# A nanobody against Anolis vipericidin: design review

A leucine stood out on one strand of the target, vipericidin from Anolis, with a phenylalanine two positions before it and a lysine two positions after. The starting design, a 114-residue nanobody (VHH), lay across this strand. All structures and binding effects described here were computed, and however plausible they look, none was measured.

Target sequence: MERCWVSLLLLGSVSANVFLRDTPPLSYNKAQVAVVKQFNIEATPPNLYRLVSADPVPKWNPTSSDFQSFPLKIKETVCHGDPEKIKVDKCAFKANGITQTCTAGYQYKGGNPPKAQTFILCKKVK

Starting nanobody: QVQLVETGGGLVQPGGSLRLSCTASGFTFSSSYMTWYRQAPGKQRELVAVISDDGDRTNYTDSVRGRFTISRDNTKNMVYLQMNSLKPEDTAVYYCNVLDSNSWGQGTQVTVSS

A model of the two together, with the target as the first chain:
Amino acid sequence: MERCWVSLLLLGSVSANVFLRDTPPLSYNKAQVAVVKQFNIEATPPNLYRLVSADPVPKWNPTSSDFQSFPLKIKETVCHGDPEKIKVDKCAFKANGITQTCTAGYQYKGGNPPKAQTFILCKKVK
Amino acid sequence: QVQLVETGGGLVQPGGSLRLSCTASGFTFSSSYMTWYRQAPGKQRELVAVISDDGDRTNYTDSVRGRFTISRDNTKNMVYLQMNSLKPEDTAVYYCNVLDSNSWGQGTQVTVSS
Repeated sequence: MERCWVSLLLLGSVSANVFLRDTPPLSYNKAQVAVVKQFNIEATPPNLYRLVSADPVPKWNPTSSDFQSFPLKIKETVCHGDPEKIKVDKCAFKANGITQTCTAGYQYKGGNPPKAQTFILCKKVK
Repeated sequence: QVQLVETGGGLVQPGGSLRLSCTASGFTFSSSYMTWYRQAPGKQRELVAVISDDGDRTNYTDSVRGRFTISRDNTKNMVYLQMNSLKPEDTAVYYCNVLDSNSWGQGTQVTVSS
């Protein structure tokens, strides 16, 4: 497998790029974690962001073929570095850190291996 | 009720460009996130692009990132999809929608064929 890294450029840390991913169906909590990680990967912020809050979604269905959107808030932490290696839920919030309000979404695609599609769009709060 | 009218589809050669337009009504357009989806024959409808209510933020599926651009004009209640460097795998019916709506327009067919 030494010289098959063209697939590794797509599957390794890069294939963890975020819009369509190999994943089992996600609970709401896991979808929140996934989209916050996606934000950190896509936005490449100097300080990684962590979830502050997400509204409940009482009828969340991990295997729905319909797109399910949800609002959440995120805030800068004191942590820096690779979002693939750092678990931001252990990071302290930065004093006076930037908060963002976001809309995220999740759609289970099914398949073998199973896949899901996500997005996150955020806007700074002043 | 939500109404969506997609236009601008057509037949193009690989490497070509098209601009899709979407006219939207029946909801408060300027406070709504807007989306483009596509559906190829025999496949599930997939999200292509999303744009925030003020147009300030966008996101794209990986297969179109860098080639497609979503934009909006809140004074005209319109959403656009500029599609460049088109590939045969972009062949689909394209639909716009407001986020979380189950109301669909007719869509507009895009066919990329040599």

Residues are numbered sequentially along each chain, without an antibody numbering scheme. Each variant was built on and compared with the reference, meaning the best design up to that point. All changes were made in the binder.

## The contacts around target Leu121 and Ser69

The first variant was p.Arg57Gln, in CDR2, where the arginine hydrogen-bonded to the backbone of target Cys122. It had essentially no effect on predicted binding and was not kept. Gln57 lay against target Leu121 and Lys123, and binder Leu99 picked up target Phe67. The new packing may have offset the lost hydrogen bond.

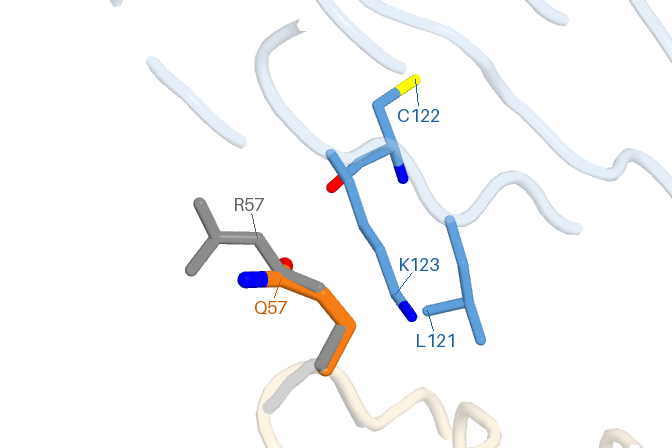
The p.Arg57Gln change beside target Leu121, Cys122 and Lys123, with the old side chain in gray, the new one in orange and target residues in blue. Throughout, dashed lines are the polar contacts of just the one model drawn; the text counts only contacts that most of the models share.

In CDR3, p.Asp100Asn replaced an aspartate that hydrogen-bonded to target Ser69. This variant gave a predicted loss of affinity, and the model could not place it reliably. Asparagine is nearly the same shape but uncharged, so the serine hydroxyl may have needed the stronger acceptor that a carboxylate provides.

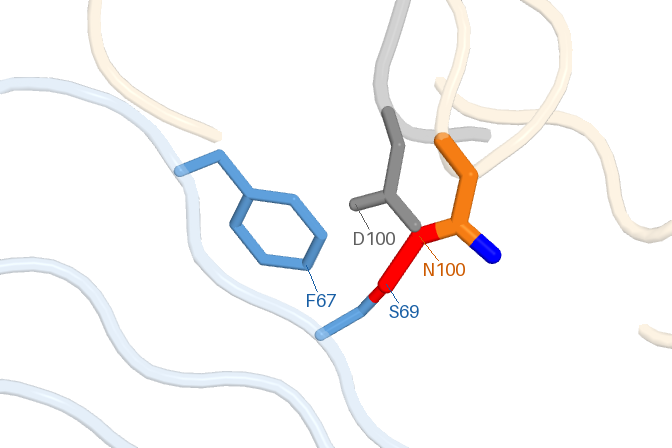
The p.Asp100Asn change near target Phe67 and Ser69.

The change p.Ile51Met concerned a CDR2 residue that only grazed target Leu121. As far as predicted binding went, it was detrimental, leaving no dependable pose. So slight a contact did not explain the result. The branched isoleucine may have mattered more as a support for the binder's own loop.

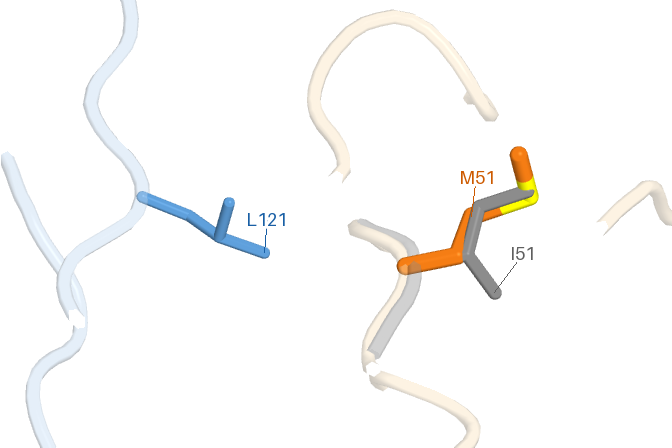
The p.Ile51Met variant laid onto the earlier design's pose, with target Leu121.

In CDR1, p.Tyr33Leu replaced a ring that rested on target Thr103 and Leu121. It was expected to weaken binding, and the position of the binder became uncertain. Leucine kept the hydrophobic character but apparently could not stand in for tyrosine's flat face or polar tip in this setting.

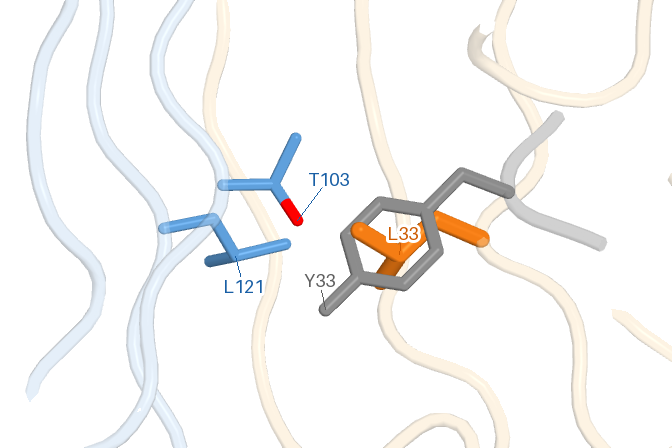
The p.Tyr33Leu change beside target Thr103 and Leu121.

The variant p.Ser52Gly/p.Asp54Gly removed two CDR2 side chains: Ser52 brushed target Leu121, and Asp54 formed a salt bridge with target Lys123. The computed effect was unfavorable, with no trustworthy binding mode. Either the lost charge pair or a loop loosened by two glycines could have been responsible.

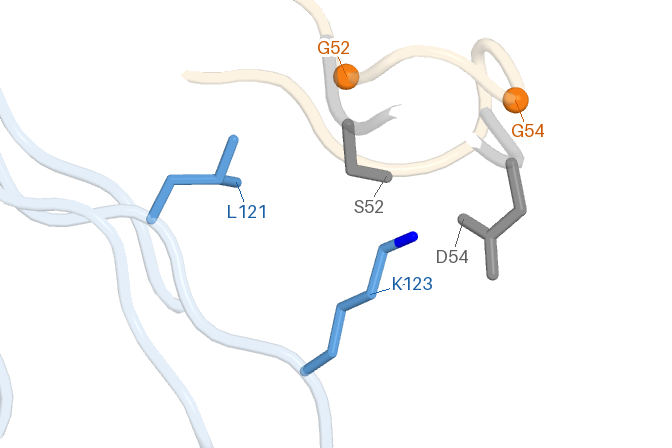
The p.Ser52Gly/p.Asp54Gly changes near target Leu121 and Lys123.

## CDR2 along the Phe119–Leu121 strand

The change p.Asn59Tyr replaced a CDR2 asparagine that hydrogen-bonded to target Glu42 and touched Leu121. It improved predicted binding and became the reference. In a shifted pose, Tyr59 lay on target Phe119 and Leu121 and hydrogen-bonded to Gln117 and the backbone of Thr118. Tyrosine probably suited the strand because it could cover hydrophobic side chains while still reaching polar groups.

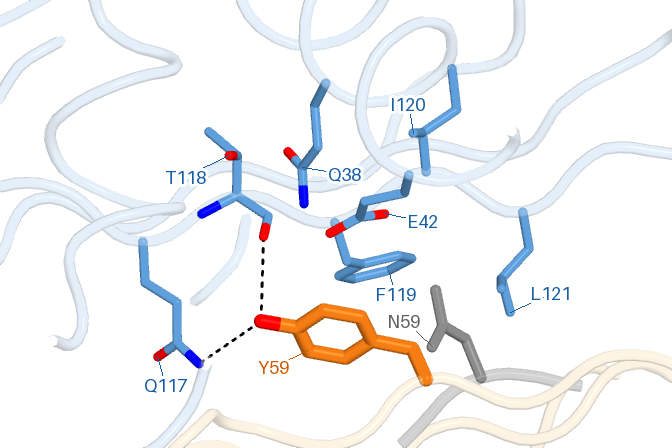
The p.Asn59Tyr change among target Glu42, Gln117, Thr118, Phe119 and Leu121.

Next came p.Val50Pro, at a CDR2 valine that touched both target Phe119 and Leu121. This variant showed a predicted loss of affinity and was set aside. The pose moved, and Pro50 held only Phe119. Binder Tyr33 gained a hydrogen bond to the target Leu121 backbone, binder Tyr59 reached target Val18, and binder Arg57 exchanged its bond to target Cys122 for a salt bridge with Glu42. Binder Leu99 left target Ser69. With these neighbors, the gains evidently did not repay the losses.

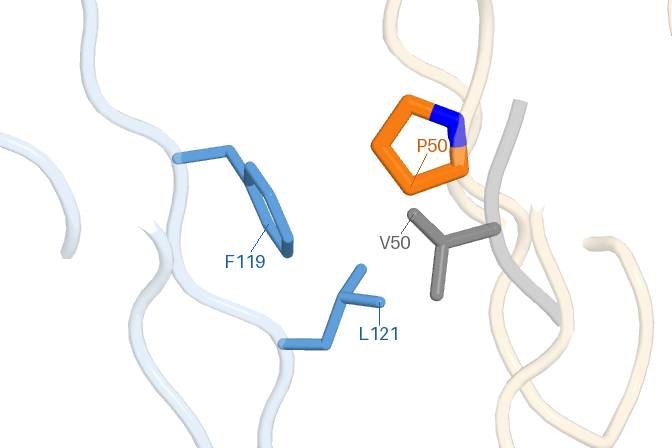
The p.Val50Pro change beside target Phe119 and Leu121.

The change p.Arg57Gln was then tried on the Tyr59 reference, where the arginine touched target Leu121 and bonded to the Cys122 backbone. For predicted binding it was beneficial, and it was carried forward. Gln57 kept only the Leu121 contact, so the contacts offered no clear explanation. The different result from the first attempt suggested that its value depended on Tyr59 and the accompanying pose.

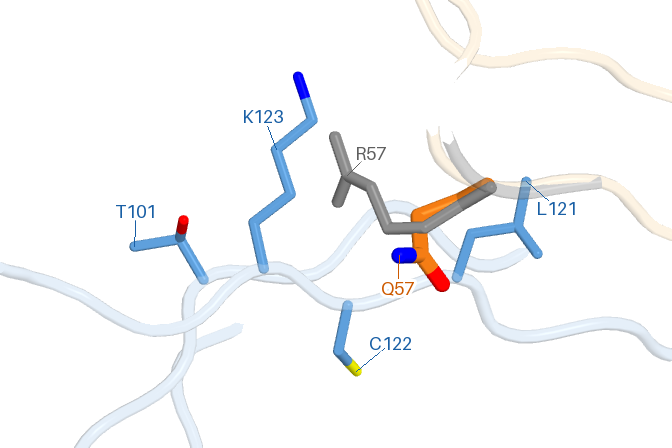
The p.Arg57Gln change with target Thr101, Leu121, Cys122 and Lys123.

## The hydrophobic face between the loops

In CDR3, p.Leu99Phe enlarged a residue that sat against target Ser69 and Phe119. It was expected to weaken binding greatly and was not kept. Phe99 retained both contacts and added target Thr103. The pose shifted, with binder Gln44 reaching target Ser65 and binder Gln57 bonding to the Cys122 backbone. These added contacts did not account for the decline, though the ring may have fitted poorly among the binder residues then around it.

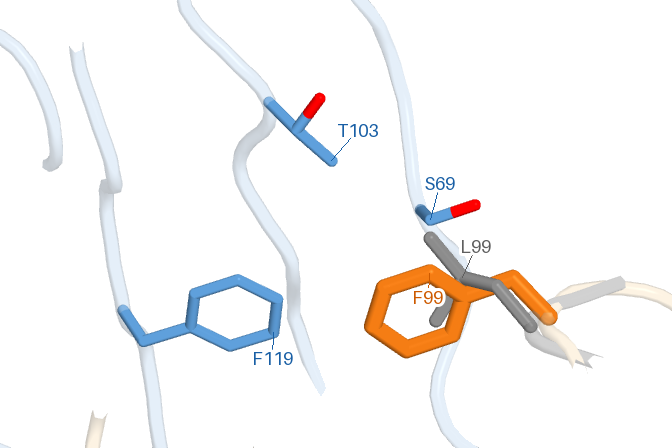
The p.Leu99Phe change beside target Ser69, Thr103 and Phe119.

The variant p.Val50Pro/p.Thr58Lys combined two CDR2 changes, at the valine on target Phe119 and Leu121 and at a threonine on the fringe of Leu121. The computed effect was favorable, and this became the reference. Pro50 touched Phe119, while Lys58 only skimmed target Val18. In the new pose, binder Tyr33 bonded to the Leu121 backbone, and framework Gln44 and Leu47 met target Ser65 and Leu20, respectively.

The salt bridge from binder Asp54 to target Lys123 disappeared, as did the links from binder Thr61 to target Gln117 and from binder Leu99 to target Ser69. Proline had fared worse before, but both Lys58 and Gln57 were new since then, so the gain could not be assigned to one residue.

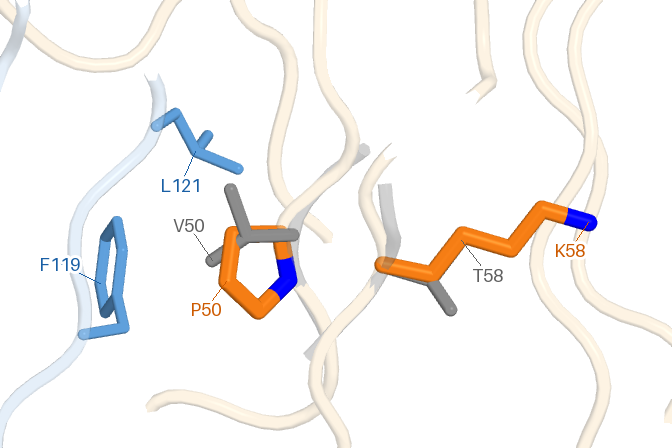
The p.Val50Pro/p.Thr58Lys changes with target Phe119 and Leu121, the old binder laid onto the new pose.

Then came p.Tyr33Asn/p.Leu99Phe. Binder Tyr33 touched target Thr103 and Leu121 and bonded to the latter's backbone, while binder Leu99 now lay on target Phe67, Thr103 and Phe119. The pair improved predicted binding and became the reference. Asn33 kept only the packing against Leu121, and Phe99 added Leu121 to the leucine's contacts. Binder Ser52 also closed on Leu121, and binder Leu47 reached target Gln107.

Shrinking residue 33 may have made room for the ring at 99, which would fit the earlier setbacks when either position was altered alone. However, Pro50 and Lys58 had also arrived in between, and neither new change was isolated on this background.

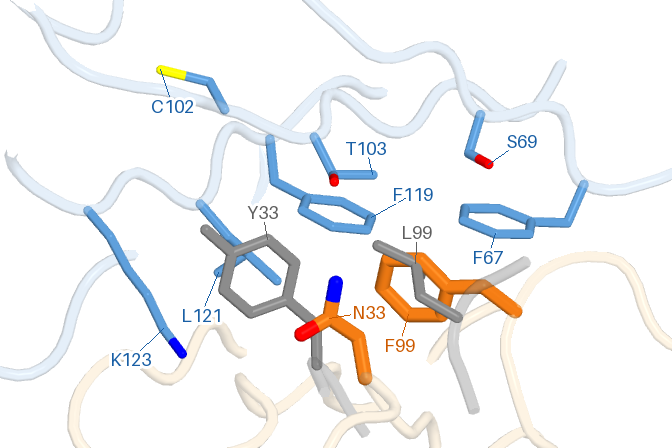
The p.Tyr33Asn/p.Leu99Phe changes among target Phe67, Thr103, Phe119 and Leu121.

## Binder positions 59 and 99 and the CDR2 edge

The variant p.Tyr59Lys/p.Phe99Tyr altered two aromatic residues. By now binder Tyr59 touched target Val18, Phe19, Leu20, Glu42, Phe119, Ile120 and Leu121, with hydrogen bonds to Glu42 and the Ile120 backbone. Binder Phe99 covered target Phe67, Thr103, Phe119 and Leu121. The result was a large predicted loss of affinity.

Lys59 formed a salt bridge with Glu42 and kept the Ile120 bond, but packed only against Leu121. In a shifted pose, Tyr99 lay toward target Ser69, Phe70, Pro71 and Thr103, and binder Glu46 lost its salt bridge to target Lys109. The new polar contacts probably could not replace the hydrophobic cover lost at both positions.

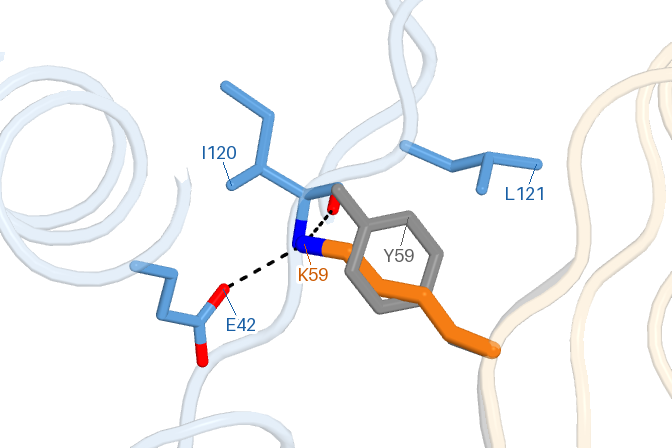
The p.Tyr59Lys change with target Glu42, Ile120 and Leu121, the old binder laid onto the new pose.

The single change p.Phe99Gly removed the side chain spanning target Phe67, Thr103, Phe119 and Leu121. For predicted binding it was severely detrimental, and no convincing complex emerged. Glycine presumably left a hollow over this patch and may also have loosened CDR3.

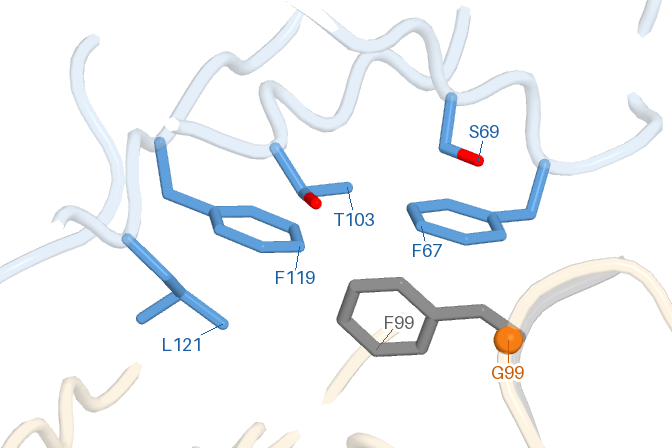
The p.Phe99Gly variant laid onto the earlier design's pose, with target Phe67, Ser69, Thr103, Phe119 and Leu121.

In p.Gln57Asp/p.Phe99Leu, the same ring reverted to leucine, and aspartate replaced a glutamine that now touched target Leu121 and Cys122 and bonded to the Cys122 backbone. The pair was expected to weaken binding sharply, and its placement was unreliable. Aspartate is shorter and cannot donate a side-chain hydrogen bond, while leucine covers less surface than phenylalanine. Their shares of the loss could not be separated.

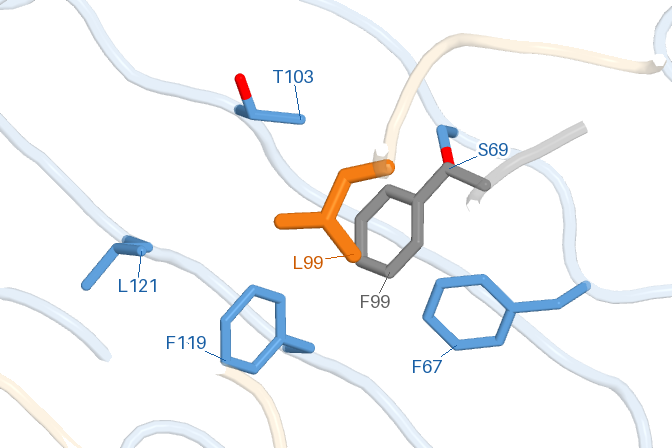
The p.Phe99Leu change near target Phe67, Thr103, Phe119 and Leu121.

The variant p.Tyr59Asn/p.Phe99Leu restored two starting residues, replacing the tyrosine between target Val18 and Leu121 and the ring on the Phe67 patch. The computed effect was strongly unfavorable. Asn59 reached only Val18, touching it and bonding to its backbone, and Leu99 fell short of Leu121. Binder Leu47, Ser52 and Gln57 also lost links to target Gln107, Leu121 and Cys122, respectively. The smaller side chains seemed unable to fill the interface in its current arrangement.

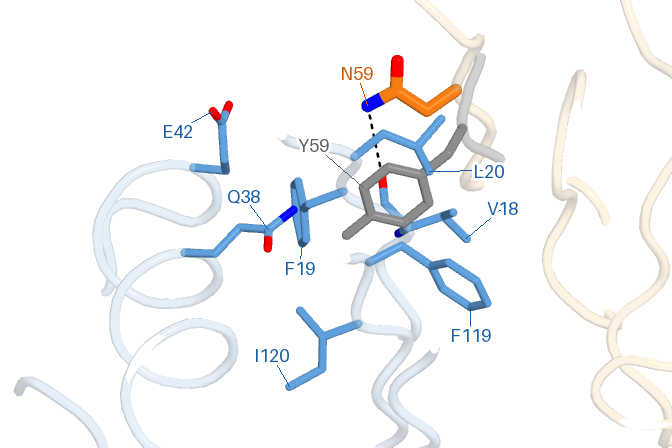
The p.Tyr59Asn change among target Val18, Phe19, Leu20, Glu42, Phe119 and Ile120.

The change p.Asp54Gly removed a CDR2 aspartate that by this stage was only marginally in contact with target Lys123. It had essentially no effect on predicted binding, and the reference stood. Gly54 made no lasting target contact. There was probably little left to lose, since binder Asp53 paired with that lysine in the reference.

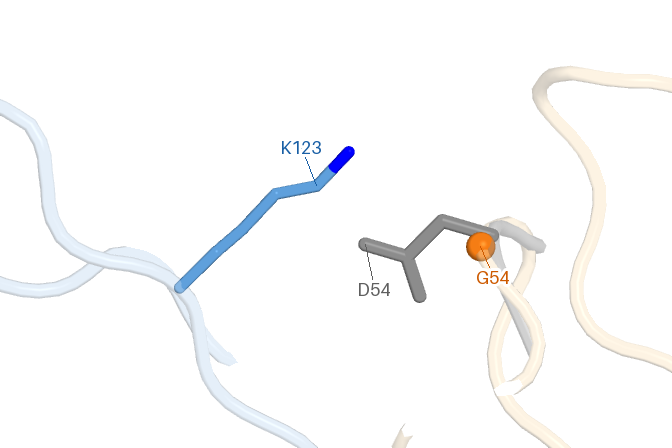
The p.Asp54Gly change near target Lys123.

In p.Ser52Ala/p.Phe99His, alanine replaced the serine against target Leu121, and histidine replaced the ring over target Phe67, Thr103, Phe119 and Leu121. This variant gave a large predicted loss of affinity, with no well-defined pose. A smaller, polar ring was plausibly a poor match for that hydrophobic surface, although the missing serine hydroxyl could also have contributed.

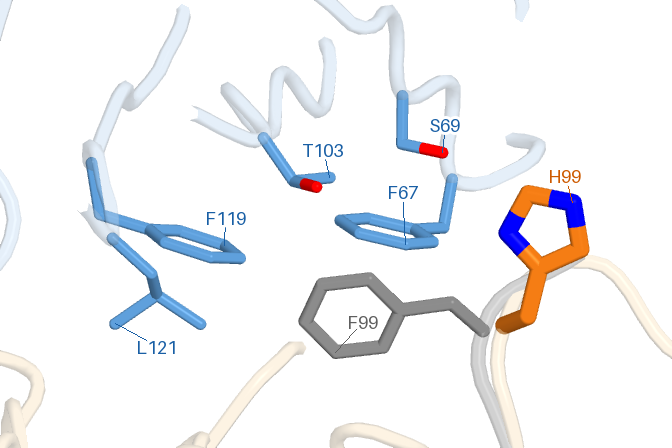
The p.Phe99His change, with the variant laid onto the earlier design's pose beside target Phe67, Thr103, Phe119 and Leu121.

The change p.Tyr59Met replaced the tyrosine that bridged target Val18–Leu20 and Phe119–Leu121 and bonded to Glu42 and Ile120. As far as predicted binding went, it was highly detrimental. Met59 touched target Ala16, Phe119, Ile120 and Leu121 but made neither hydrogen bond. Binder Leu47 and Pro50 both lost target Leu20, and Leu47 lost Gln107, while binder Gln44 gained a bond to the target Ser65 backbone. Hydrophobicity alone appeared insufficient here without the rigid ring and its hydroxyl.

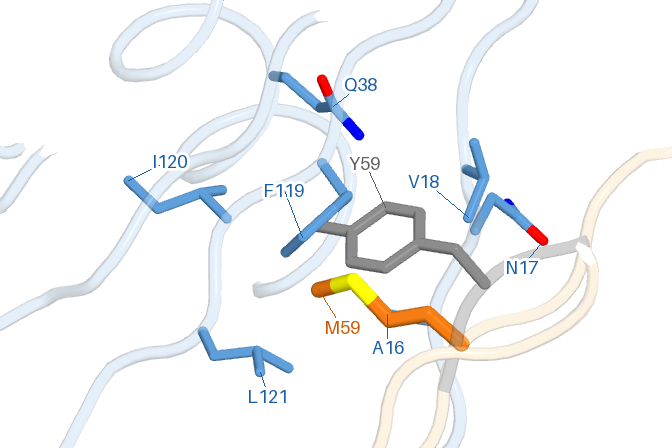
The p.Tyr59Met change among target Ala16, Val18, Phe119, Ile120 and Leu121.

## What the target wanted from a binder

The best design overall was the reference established by p.Tyr33Asn/p.Leu99Phe. It carried p.Tyr33Asn/p.Val50Pro/p.Arg57Gln/p.Thr58Lys/p.Asn59Tyr/p.Leu99Phe, had a confidently modelled interface, and was predicted to bind far better than the start.

Final nanobody: QVQLVETGGGLVQPGGSLRLSCTASGFTFSSSNMTWYRQAPGKQRELVAPISDDGDQKYYTDSVRGRFTISRDNTKNMVYLQMNSLKPEDTAVYYCNVFDSNSWGQGTQVTVSS

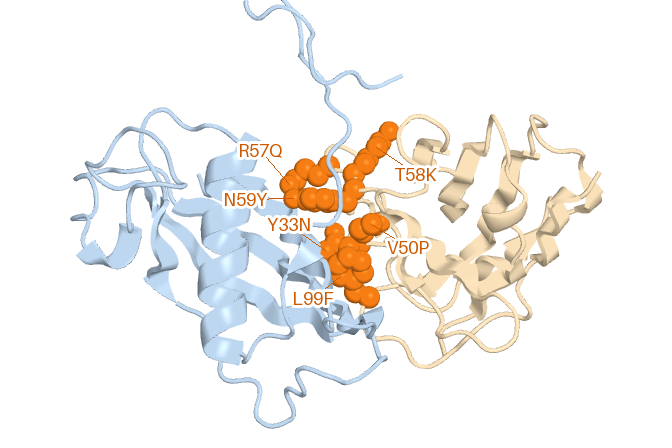
The whole final complex, with the target in pale blue, the binder in pale orange and the side chains that differ from the start as orange spheres.

The predictions favored covering target Phe119 and Leu121 with two aromatic side chains. Binder position 59 did best as tyrosine, which also reached the target's Val18–Leu20 loop and hydrogen-bonded to Glu42 and the Ile120 backbone. Position 99 did best as phenylalanine over target Phe67 and Thr103, but only in the design that also had the small Asn33 and the Pro50/Lys58 pair.

Around this core, the predictions favored binder Gln57 beside target Cys122, Asp100 at target Ser69, and an unchanged Ile51. An aspartate in CDR2 met target Lys123, though position 54 became dispensable as the pose moved. The framework contributed too, although no variant tested it: binder Leu47 lay on target Leu20, Phe67, Gln107 and Phe119, Glu46 paired with target Lys109, and Tyr60 made backbone hydrogen bonds with target Val18 and Leu20.

The predictions argued against flexible or small replacements for Tyr59, against smaller or more polar replacements for Phe99 once it was seated, and against removing the charge of Asp100. They also argued against judging a change apart from its neighbors, since Gln57, Pro50 and Phe99 each brought no gain when first tried and each ended up in the best design.